The target is a DUF1659 domain-containing protein from Desulfitobacteriaceae.

Target sequence: MTVVSIPLATEMIVRYQTGMVNGSPVIRQKSITGLKADVTDTDLYEVAVALFDLLDYPLISVTRNNRYDLIEE

Starting antibody Fv: VH: QVQLQQSGPRLVRPSQTLSLTCAISGDSVGKSFLIWSWIRQSPSRGLEWLGRTMSIIRWSNDYAVSVKSRITVNPDTSRNQFTLQLNSVTPEDTALYYCAREDLSELIEAFDYWGQGTLVTVSS VL: QSALTQPASVSGSPGQSITISCTGTSSDIGYIDYVSWYQQHPDKAPKVLLYDVSERISGVSSRFSGSKSGNTASLTISGLQAEDQADYHCSSLTVLNTWVFGGGTKLTVL

In silico complex, binder last:
């Protein structure tokens, strides 16, 4: 049995700060989808930085999620 | 004020290529995090997303499976526009064609600006 | 056939609330909460009302609200007004990173 993985899509989950409440940061999370499966981690991170520079929210973290189908060949 | 202005022929013969243009004003087609799509509408199929072009890392495209073999969407930064080419058309491609925008820089996953629509008839 | 199923028509009287459903497969609408809703008046382009299931676009009345449970999203219009008479379309992002639309719902205000 030979199984191959077919990349479907890449998403990144960004966590960012939108404010402060009682001295504690307010953190929000968003999934940014539609990224090509072959984007490098460096390019993906640079996109997140560039996007949150435009939004003027501090970027806290970037998590990469990749999705694959497993099929029998 | 962002506006999407469409142009192109209204009648195309079967087997020919359908070509439409969407001119952008109030923004730049090449601006990072803007995504430019073509969507069509017909009585039998409703709204149907066809494909998009975007410049996030580099210019890239995504196309609907149903038209992937026949479609090309191209940006033209010098004219601030983007185009649709759909090859080998049939009467089933008769529809009202729209261009539309998504603005990822606002974290909005939806089409926030639409062109006025171009009714294209495919008939001999 | 549209990937997402909406009722062909709904009706209501001024001041009432109505709900329009939008149902698809887990691959088409159950994958992620990127559901958007559009209002379309005759001879006009669609206009976005909601994105991300329930987020209103700036300037859209709070009478429009959205929700999703499992593979069904819903648009609710409260305090129905004559100008709400239009076609309504849902859209969702699929696992294939493509957008799909519902077949549309004609809302009649009686």
């Amino acid at each position: 049995m030979t199984v191959v993985s077919i990349p479907l899509a890449t998403e990144m989950i960004v966590r960012y700060q939108t404010g402060m409440v009682n001295g504690s940061p307010v953190i929000r999370q968003k999934s940014i989808t539609g990224l090509k499966a072959d984007v490098t981690d460096t390019d993906l991170y640079e996109v997140a930085v560039a996007l949150f520079d435009l939004l003027d929210y501090p970027l806290i973290s970037v998590t990469r999620n990749n999705r694959y189908d497993l099929i029998e060949e | 004020q962002v506006q999407l202005q469409q142009s192109g022929p209204r009648l195309v013969r079967p087997s020919q290529t359908l070509s439409l243009t969407c001119a952008i004003s109030g923004d730049s087609v090449g601006k990072s995090f803007l995504i430019w799509s073509w969507i069509r509408q017909s009585p039998s199929r409703g709204l149907e997303w066809l494909g998009r072009t975007m410049s996030i890392i580099r210019w890239s495209n995504d196309y609907a499976v149903s038209v992937k073999s026949r479609i090309t969407v191209n940006p033209d930064t010098s004219r601030n526009q983007f185009t649709l080419q759909l090859n080998s058309v049939t009467p089933e491609d008769t529809a009202l064609y729209y261009c539309a925008r998504e603005d990822l820089s606002e974290l909005i996953e939806a089409f926030d600006y639409w062109g006025q629509g171009t009714l294209v008839t495919v008939s001999s | 056939q549209s990937a997402l199923t909406q009722p062909a028509s709904v009706s209501g009287s001024p001041g009432q609330s109505i709900t329009i459903s939008c149902t698809g497969t887990s691959s088409d609408i159950g994958y992620i909460d990127y559901v958007s809703w559009y209002q379309q008046h005759p001879d006009k382009a669609p206009k976005v009302l909601l994105y991300d299931v329930s987020e209103r676009i700036s300037g859209v009345s709070s009478r429009f609200s959205g929700s999703k449970s499992g593979n069904t999203a819903s648009l609710t219009i409260s305090g129905l007004q004559a100008e709400d008479q239009a076609d309504y379309h849902c859209s969702s992002l699929t696992v294939l990173n493509t957008w799909v639309f519902g077949g549309g719902t004609k809302l009649t205000v009686l």

Every structure and binding effect described here is computed rather than measured.

## Candidate 1

VH Ser32Arg replaces a CDR-H1 serine that has no steady contact with the target (numbering is sequential along each chain). The swap is classed as affinity-enhancing in the prediction and enters the working design. The arginine forms a salt bridge with target Glu46, probably reaching a charge that serine is too short to engage.

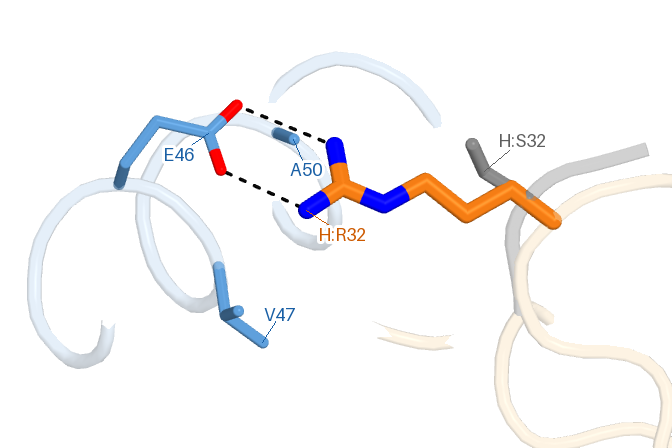
VH Ser32Arg, with the old side chain gray, the new one orange, and target Glu46, Val47 and Ala50 blue. Only one of the repeated predictions is pictured each time, with dashes for its possible hydrogen bonds; the text follows the consensus of the predictions, so the two can differ.

## Candidate 2

VH Phe33Leu changes the neighboring residue, whose ring rests on target Val47, Ala50, Leu51 and Leu54. With this swap, the antibody is predicted to bind far worse, so phenylalanine stays. No reliable bound structure emerges. Leucine is also hydrophobic, but may be too small to cover this helical face.

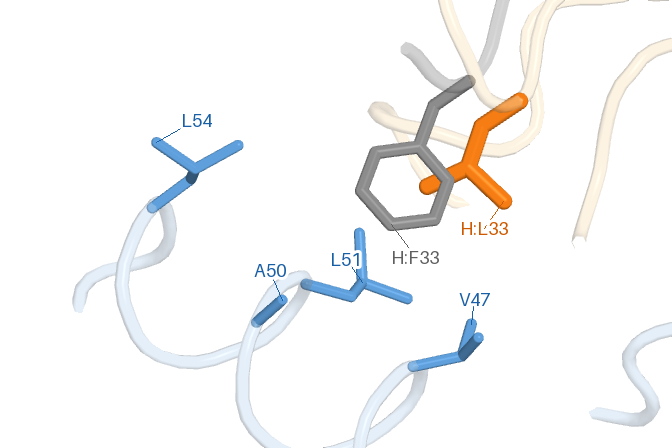
VH Phe33Leu beside target Val47, Ala50, Leu51 and Leu54.

## Candidate 3

VL Tyr34Leu comes with VL Leu96Tyr. In CDR-L1, Tyr34 lies against target Lys30 and Ser31 and hydrogen-bonds to the latter's backbone; in CDR-L3, Leu96 only grazes target Leu8. Predicted binding is much stronger, and both swaps are kept.

VL Leu34 now meets target Thr33, and VL Tyr96 settles against target Leu8. VH Glu109 gains a salt bridge to target Lys30 and a hydrogen bond to target Thr33, although some other VH contacts lapse. Removing one ring may make room for this polar network while adding the other improves packing, but neither swap is tested alone.

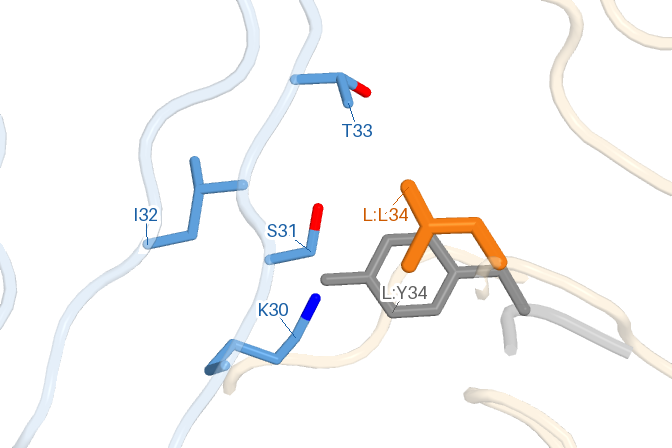
VL Tyr34Leu beside target Lys30, Ser31, Ile32 and Thr33.

## Candidate 4

Consider VH Asn61Tyr, at a CDR-H2 position whose backbone hydrogen-bonds to target Lys36. Predicted affinity is about level with the working design, which stays unchanged. Tyrosine keeps the same bond, as might be expected of a main-chain interaction.

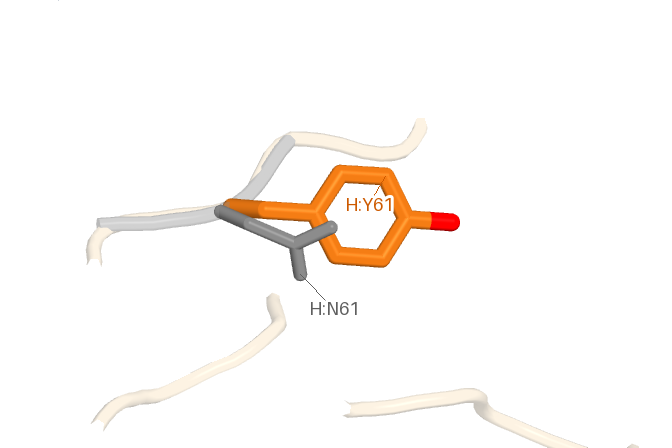
VH Asn61Tyr, with no target residue near enough to be drawn.

## Candidate 5

VH Ser105Tyr is paired with VL Asp52Glu. The CDR-H3 serine skims target Leu51, Leu54 and Leu55, while the CDR-L2 aspartate sits against target Lys30 in a salt bridge. The modelled interface is much less stable, and neither swap is kept.

The glutamate preserves the bridge and the tyrosine leans on target Leu54. However, VH Leu104 loses target Ile32, and VH Leu107 loses target Tyr16 and Leu51. The ring may displace CDR-H3, though the longer acid could also contribute.

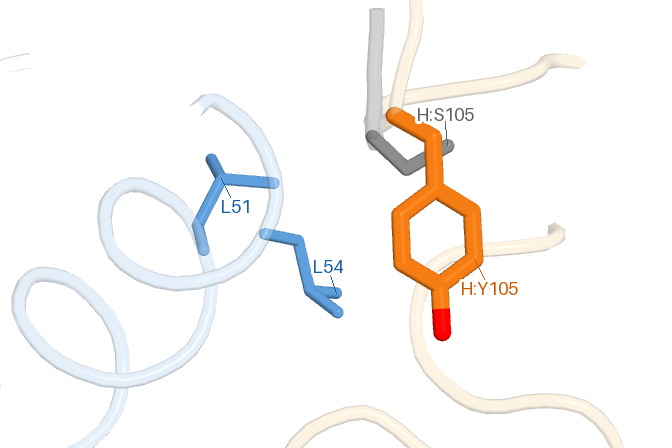
VH Ser105Tyr beside target Leu51 and Leu54.

## Candidate 6

VH Leu107Ile alters a CDR-H3 residue nestled among target Tyr16, Lys30, Leu51, Phe52 and Leu55, and VL Glu55Asp shortens a salt-bridge partner of target Arg28. The prediction classes the pair as affinity-reducing, so it is set aside.

Aspartate holds the bridge, but isoleucine misses target Tyr16 and Leu51. Branching closer to the backbone plausibly fits this pocket less well.

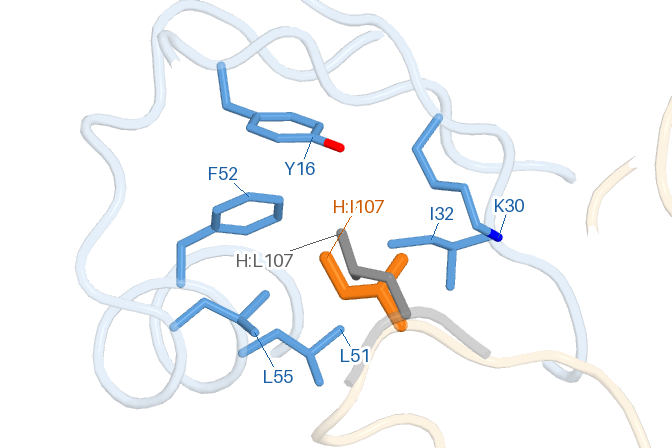
VH Leu107Ile among target Tyr16, Lys30, Leu51, Phe52 and Leu55.

## Candidate 7

VL Asp33Asn and VL Leu34Ser change adjacent CDR-L1 residues. The aspartate has no lasting target contact, and the leucine touches target Thr33. If both are made, the antibody is expected to bind about equally well, and the working design stands.

Serine hydrogen-bonds to target Thr33, apparently a fair trade for leucine's packing. This position does not seem to need a hydrophobic side chain.

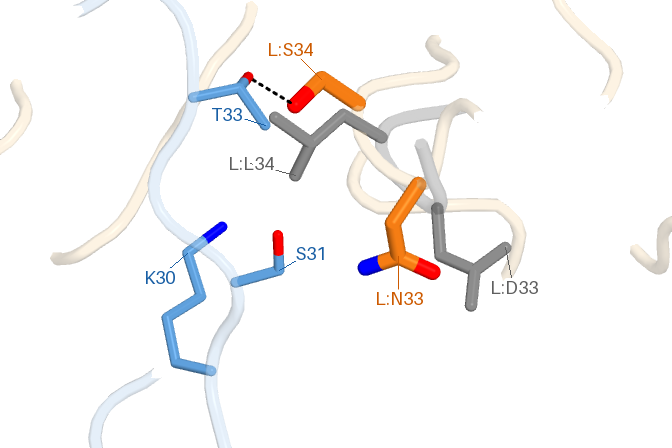
VL Leu34Ser and VL Asp33Asn near target Lys30, Ser31 and Thr33.

## Candidate 8

VH Ser60Tyr replaces a CDR-H2 serine that brushes target Lys36, and VH Ser105Phe replaces the one bordering target Leu51, Leu54 and Leu55. Computed binding is far weaker, and both serines stay.

The complex cannot be modelled with confidence, so contacts offer no explanation. Another large loss with an aromatic at VH 105 suggests crowding there, although each case includes a second swap.

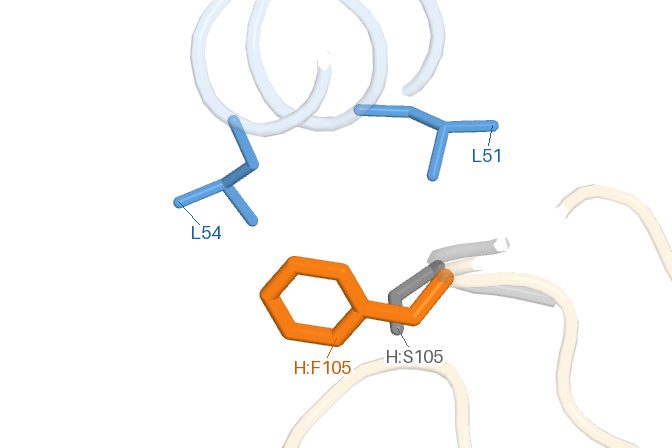
VH Ser105Phe beside target Leu51 and Leu54.

## Candidate 9

Consider VH Leu104Tyr with VL Asn97Tyr. The CDR-H3 leucine contacts target Ile32 and Leu51; the CDR-L3 asparagine touches target Ala9 and hydrogen-bonds to the backbone of target Gly34 and Leu35. Relative to the working design, predicted affinity is lowered, and the pair is dropped.

VH Tyr104 keeps target Ile32 and adds packing and a hydrogen bond at target Thr33, but leaves target Leu51. VL Tyr97 merely rests on target Gly34. Either ring may be too bulky for its site.

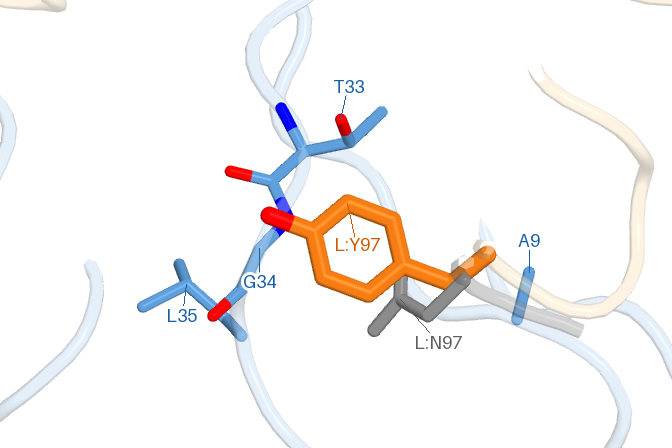
VL Asn97Tyr near target Ala9, Thr33, Gly34 and Leu35.

## Candidate 10

VH Leu107Phe and VL Glu55Thr replace the leucine in the target's Tyr16 pocket and the glutamate paired with target Arg28. The interface is predicted to be less stable, so neither is adopted.

Phenylalanine retains most of the pocket contacts but, like isoleucine, loses target Leu51, suggesting that shape matters more than hydrophobic area. Threonine gives up the salt bridge, a change whose effect cannot be separated here.

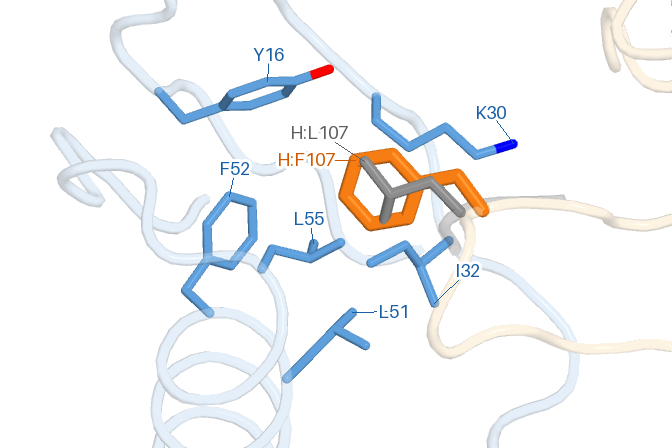
VH Leu107Phe among target Tyr16, Lys30, Leu51, Phe52 and Leu55.

## Candidate 11

VH Ser60Glu puts an acid where serine lightly touches target Lys36. The swap is computed to be roughly affinity-neutral and is not carried forward. Glutamate lies against the lysine without forming a salt bridge, which may be why the complementary charge adds little.

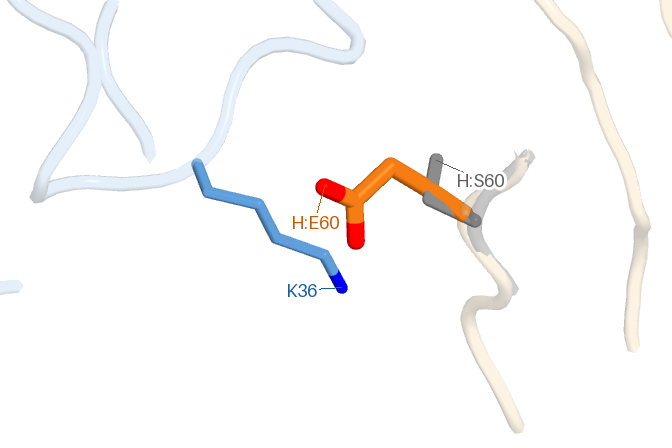
VH Ser60Glu beside target Lys36.

## Candidate 12

VH Ile56Asn changes a CDR-H2 residue resting on target Val47, while VL Asp52Glu again lengthens the acid paired with target Lys30. With these swaps, the antibody is expected to bind much worse, and both are discarded.

Asparagine finds no steady contact, and neighboring VH Ile57 also loses target Val47, though VH Phe33 and Trp59 pick it up. The glutamate keeps its bridge but not its packing. A polar residue probably suits this hydrophobic patch poorly, yet VL Asp52Glu, shared with candidate 5, remains suspect too.

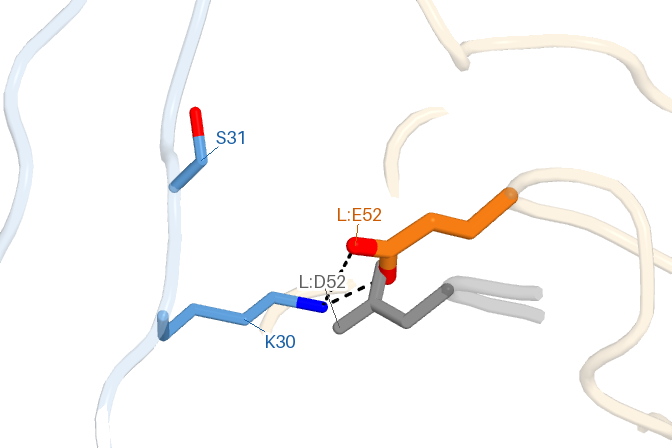
VL Asp52Glu beside target Lys30 and Ser31.

## Candidate 13

VH Glu106Met accompanies VL Asn97Leu. The CDR-H3 glutamate just reaches target Leu55, and the asparagine engages target Ala9, Gly34 and Leu35. Modelled binding is weaker, leaving the working design as it is.

Methionine remains just as peripheral. Leucine touches target Ala9 and Gly34 without hydrogen bonds, and a nonpolar group beside the target's polar backbone may be the liability.

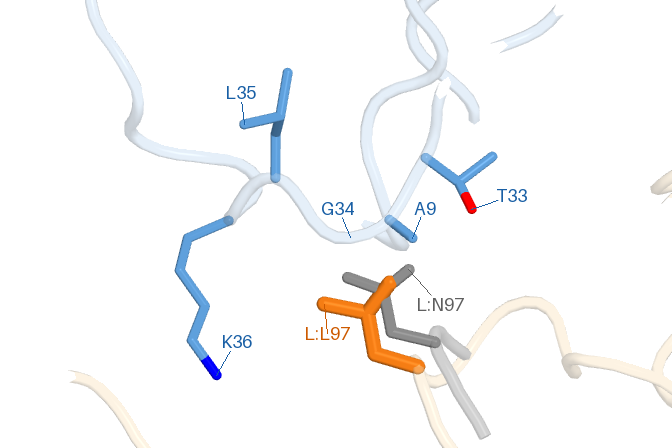
VL Asn97Leu near target Ala9, Gly34, Leu35 and Lys36.

## Candidate 14

Take VL Tyr31His with VL Glu55His, where the CDR-L1 tyrosine lies against target Arg67 and the CDR-L2 glutamate pairs with target Arg28. Predicted affinity is neither clearly raised nor lowered, and the swaps are not kept.

VL His31 only grazes target Arg67 and VL His55 disengages, while VL Ile32 gains contact with target Glu11 and Ser31. The original arginine contacts appear dispensable, or the new packing compensates.

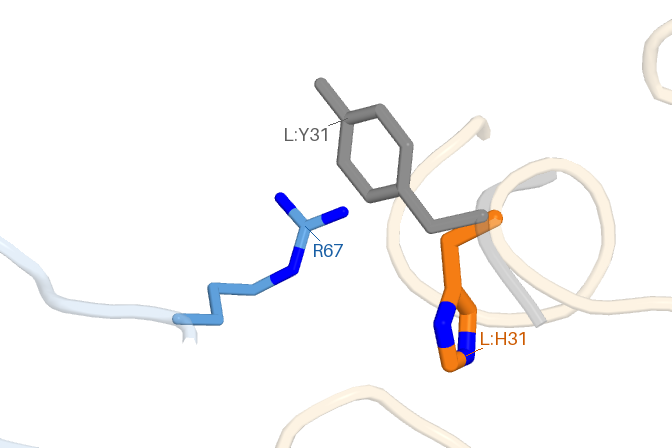
VL Tyr31His beside target Arg67.

## Candidate 15

VH Ser105Arg changes the serine at the edge of target Leu51, Leu54 and Leu55, and VL Asp52Gly replaces the aspartate bridging to target Lys30. The computed interface is less stable, so both original residues stay.

Arginine makes only glancing contact, and glycine makes no steady one. Target Lys30 also loses its bridge to VH Glu109, and VH Leu104 leaves target Ile32. Stripping the lysine of its acidic partners is a likely cost, as is a large charged group beside the leucines.

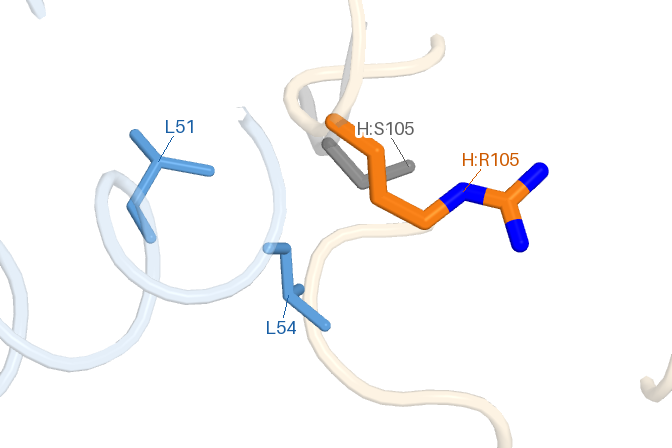
VH Ser105Arg beside target Leu51 and Leu54.

## Candidate 16

VL Leu93Tyr and VL Asn97Asp both fall in CDR-L3. The leucine contacts target Thr33; the asparagine touches target Ala9 and bonds to the backbone of target Gly34 and Leu35. The pair is predicted to be affinity-enhancing and joins the working design.

Tyrosine stays on target Thr33, which VL Leu34 releases, and aspartate keeps target Ala9 without the hydrogen bonds, so those bonds appear inessential. VH Ile56, VH Ile57 and VL Tyr31 gain contacts with target Gly34, Val39 and Ala9, respectively. The benefit may come from this wider settling, and neither swap can be credited alone.

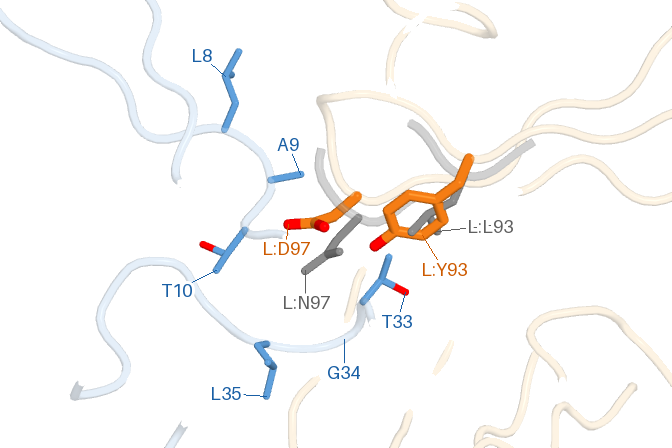
VL Asn97Asp and VL Leu93Tyr near target Leu8, Ala9, Thr33, Gly34 and Leu35.

## What the target wants

Candidate 16 is the best design overall and is predicted to bind far better than the start. It carries VH Ser32Arg with VL Tyr34Leu, Leu93Tyr, Leu96Tyr and Asn97Asp.

Final sequence: VH: QVQLQQSGPRLVRPSQTLSLTCAISGDSVGKRFLIWSWIRQSPSRGLEWLGRTMSIIRWSNDYAVSVKSRITVNPDTSRNQFTLQLNSVTPEDTALYYCAREDLSELIEAFDYWGQGTLVTVSS VL: QSALTQPASVSGSPGQSITISCTGTSSDIGYIDLVSWYQQHPDKAPKVLLYDVSERISGVSSRFSGSKSGNTASLTISGLQAEDQADYHCSSYTVYDTWVFGGGTKLTVL

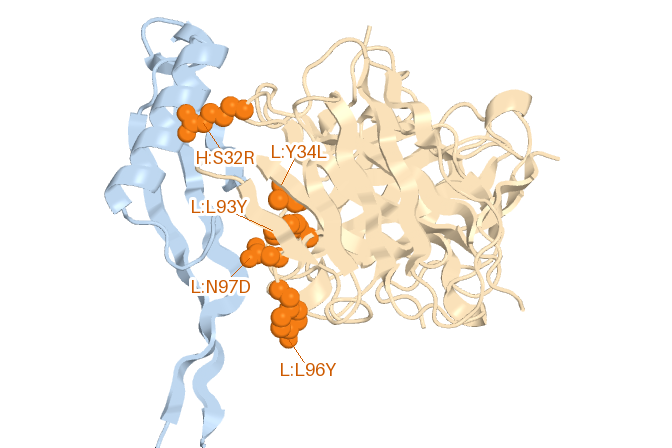
The final complex, with the target pale blue, the binder pale orange and side chains that differ from the start as orange spheres.

The predictions favor closely fitted hydrophobic side chains on the target's helical face: phenylalanine at VH 33, isoleucines at VH 56 and 57, and leucine at VH 107, with VH Leu104 on nearby target Ile32. They also favor acids around target Lys30, supplied by VL Asp52 and VH Glu109. Arginine is preferred to serine at VH 32, although its bridge to target Glu46 is not among the final contacts.

Along the target's Leu8, Ala9 and Thr33, the favored combination is tyrosines at VL 93 and 96, a compact polar residue at VL 97, and leucine or serine at VL 34.

The clearest swap to avoid is VH Phe33Leu. On the less certain evidence of paired swaps, the predictions also disfavor bulk at VH 105, tyrosine at VH 104, a polar residue at VH 56, reshaping VH Leu107, lengthening or removing the acid at VL 52, and large hydrophobic side chains at VL 97.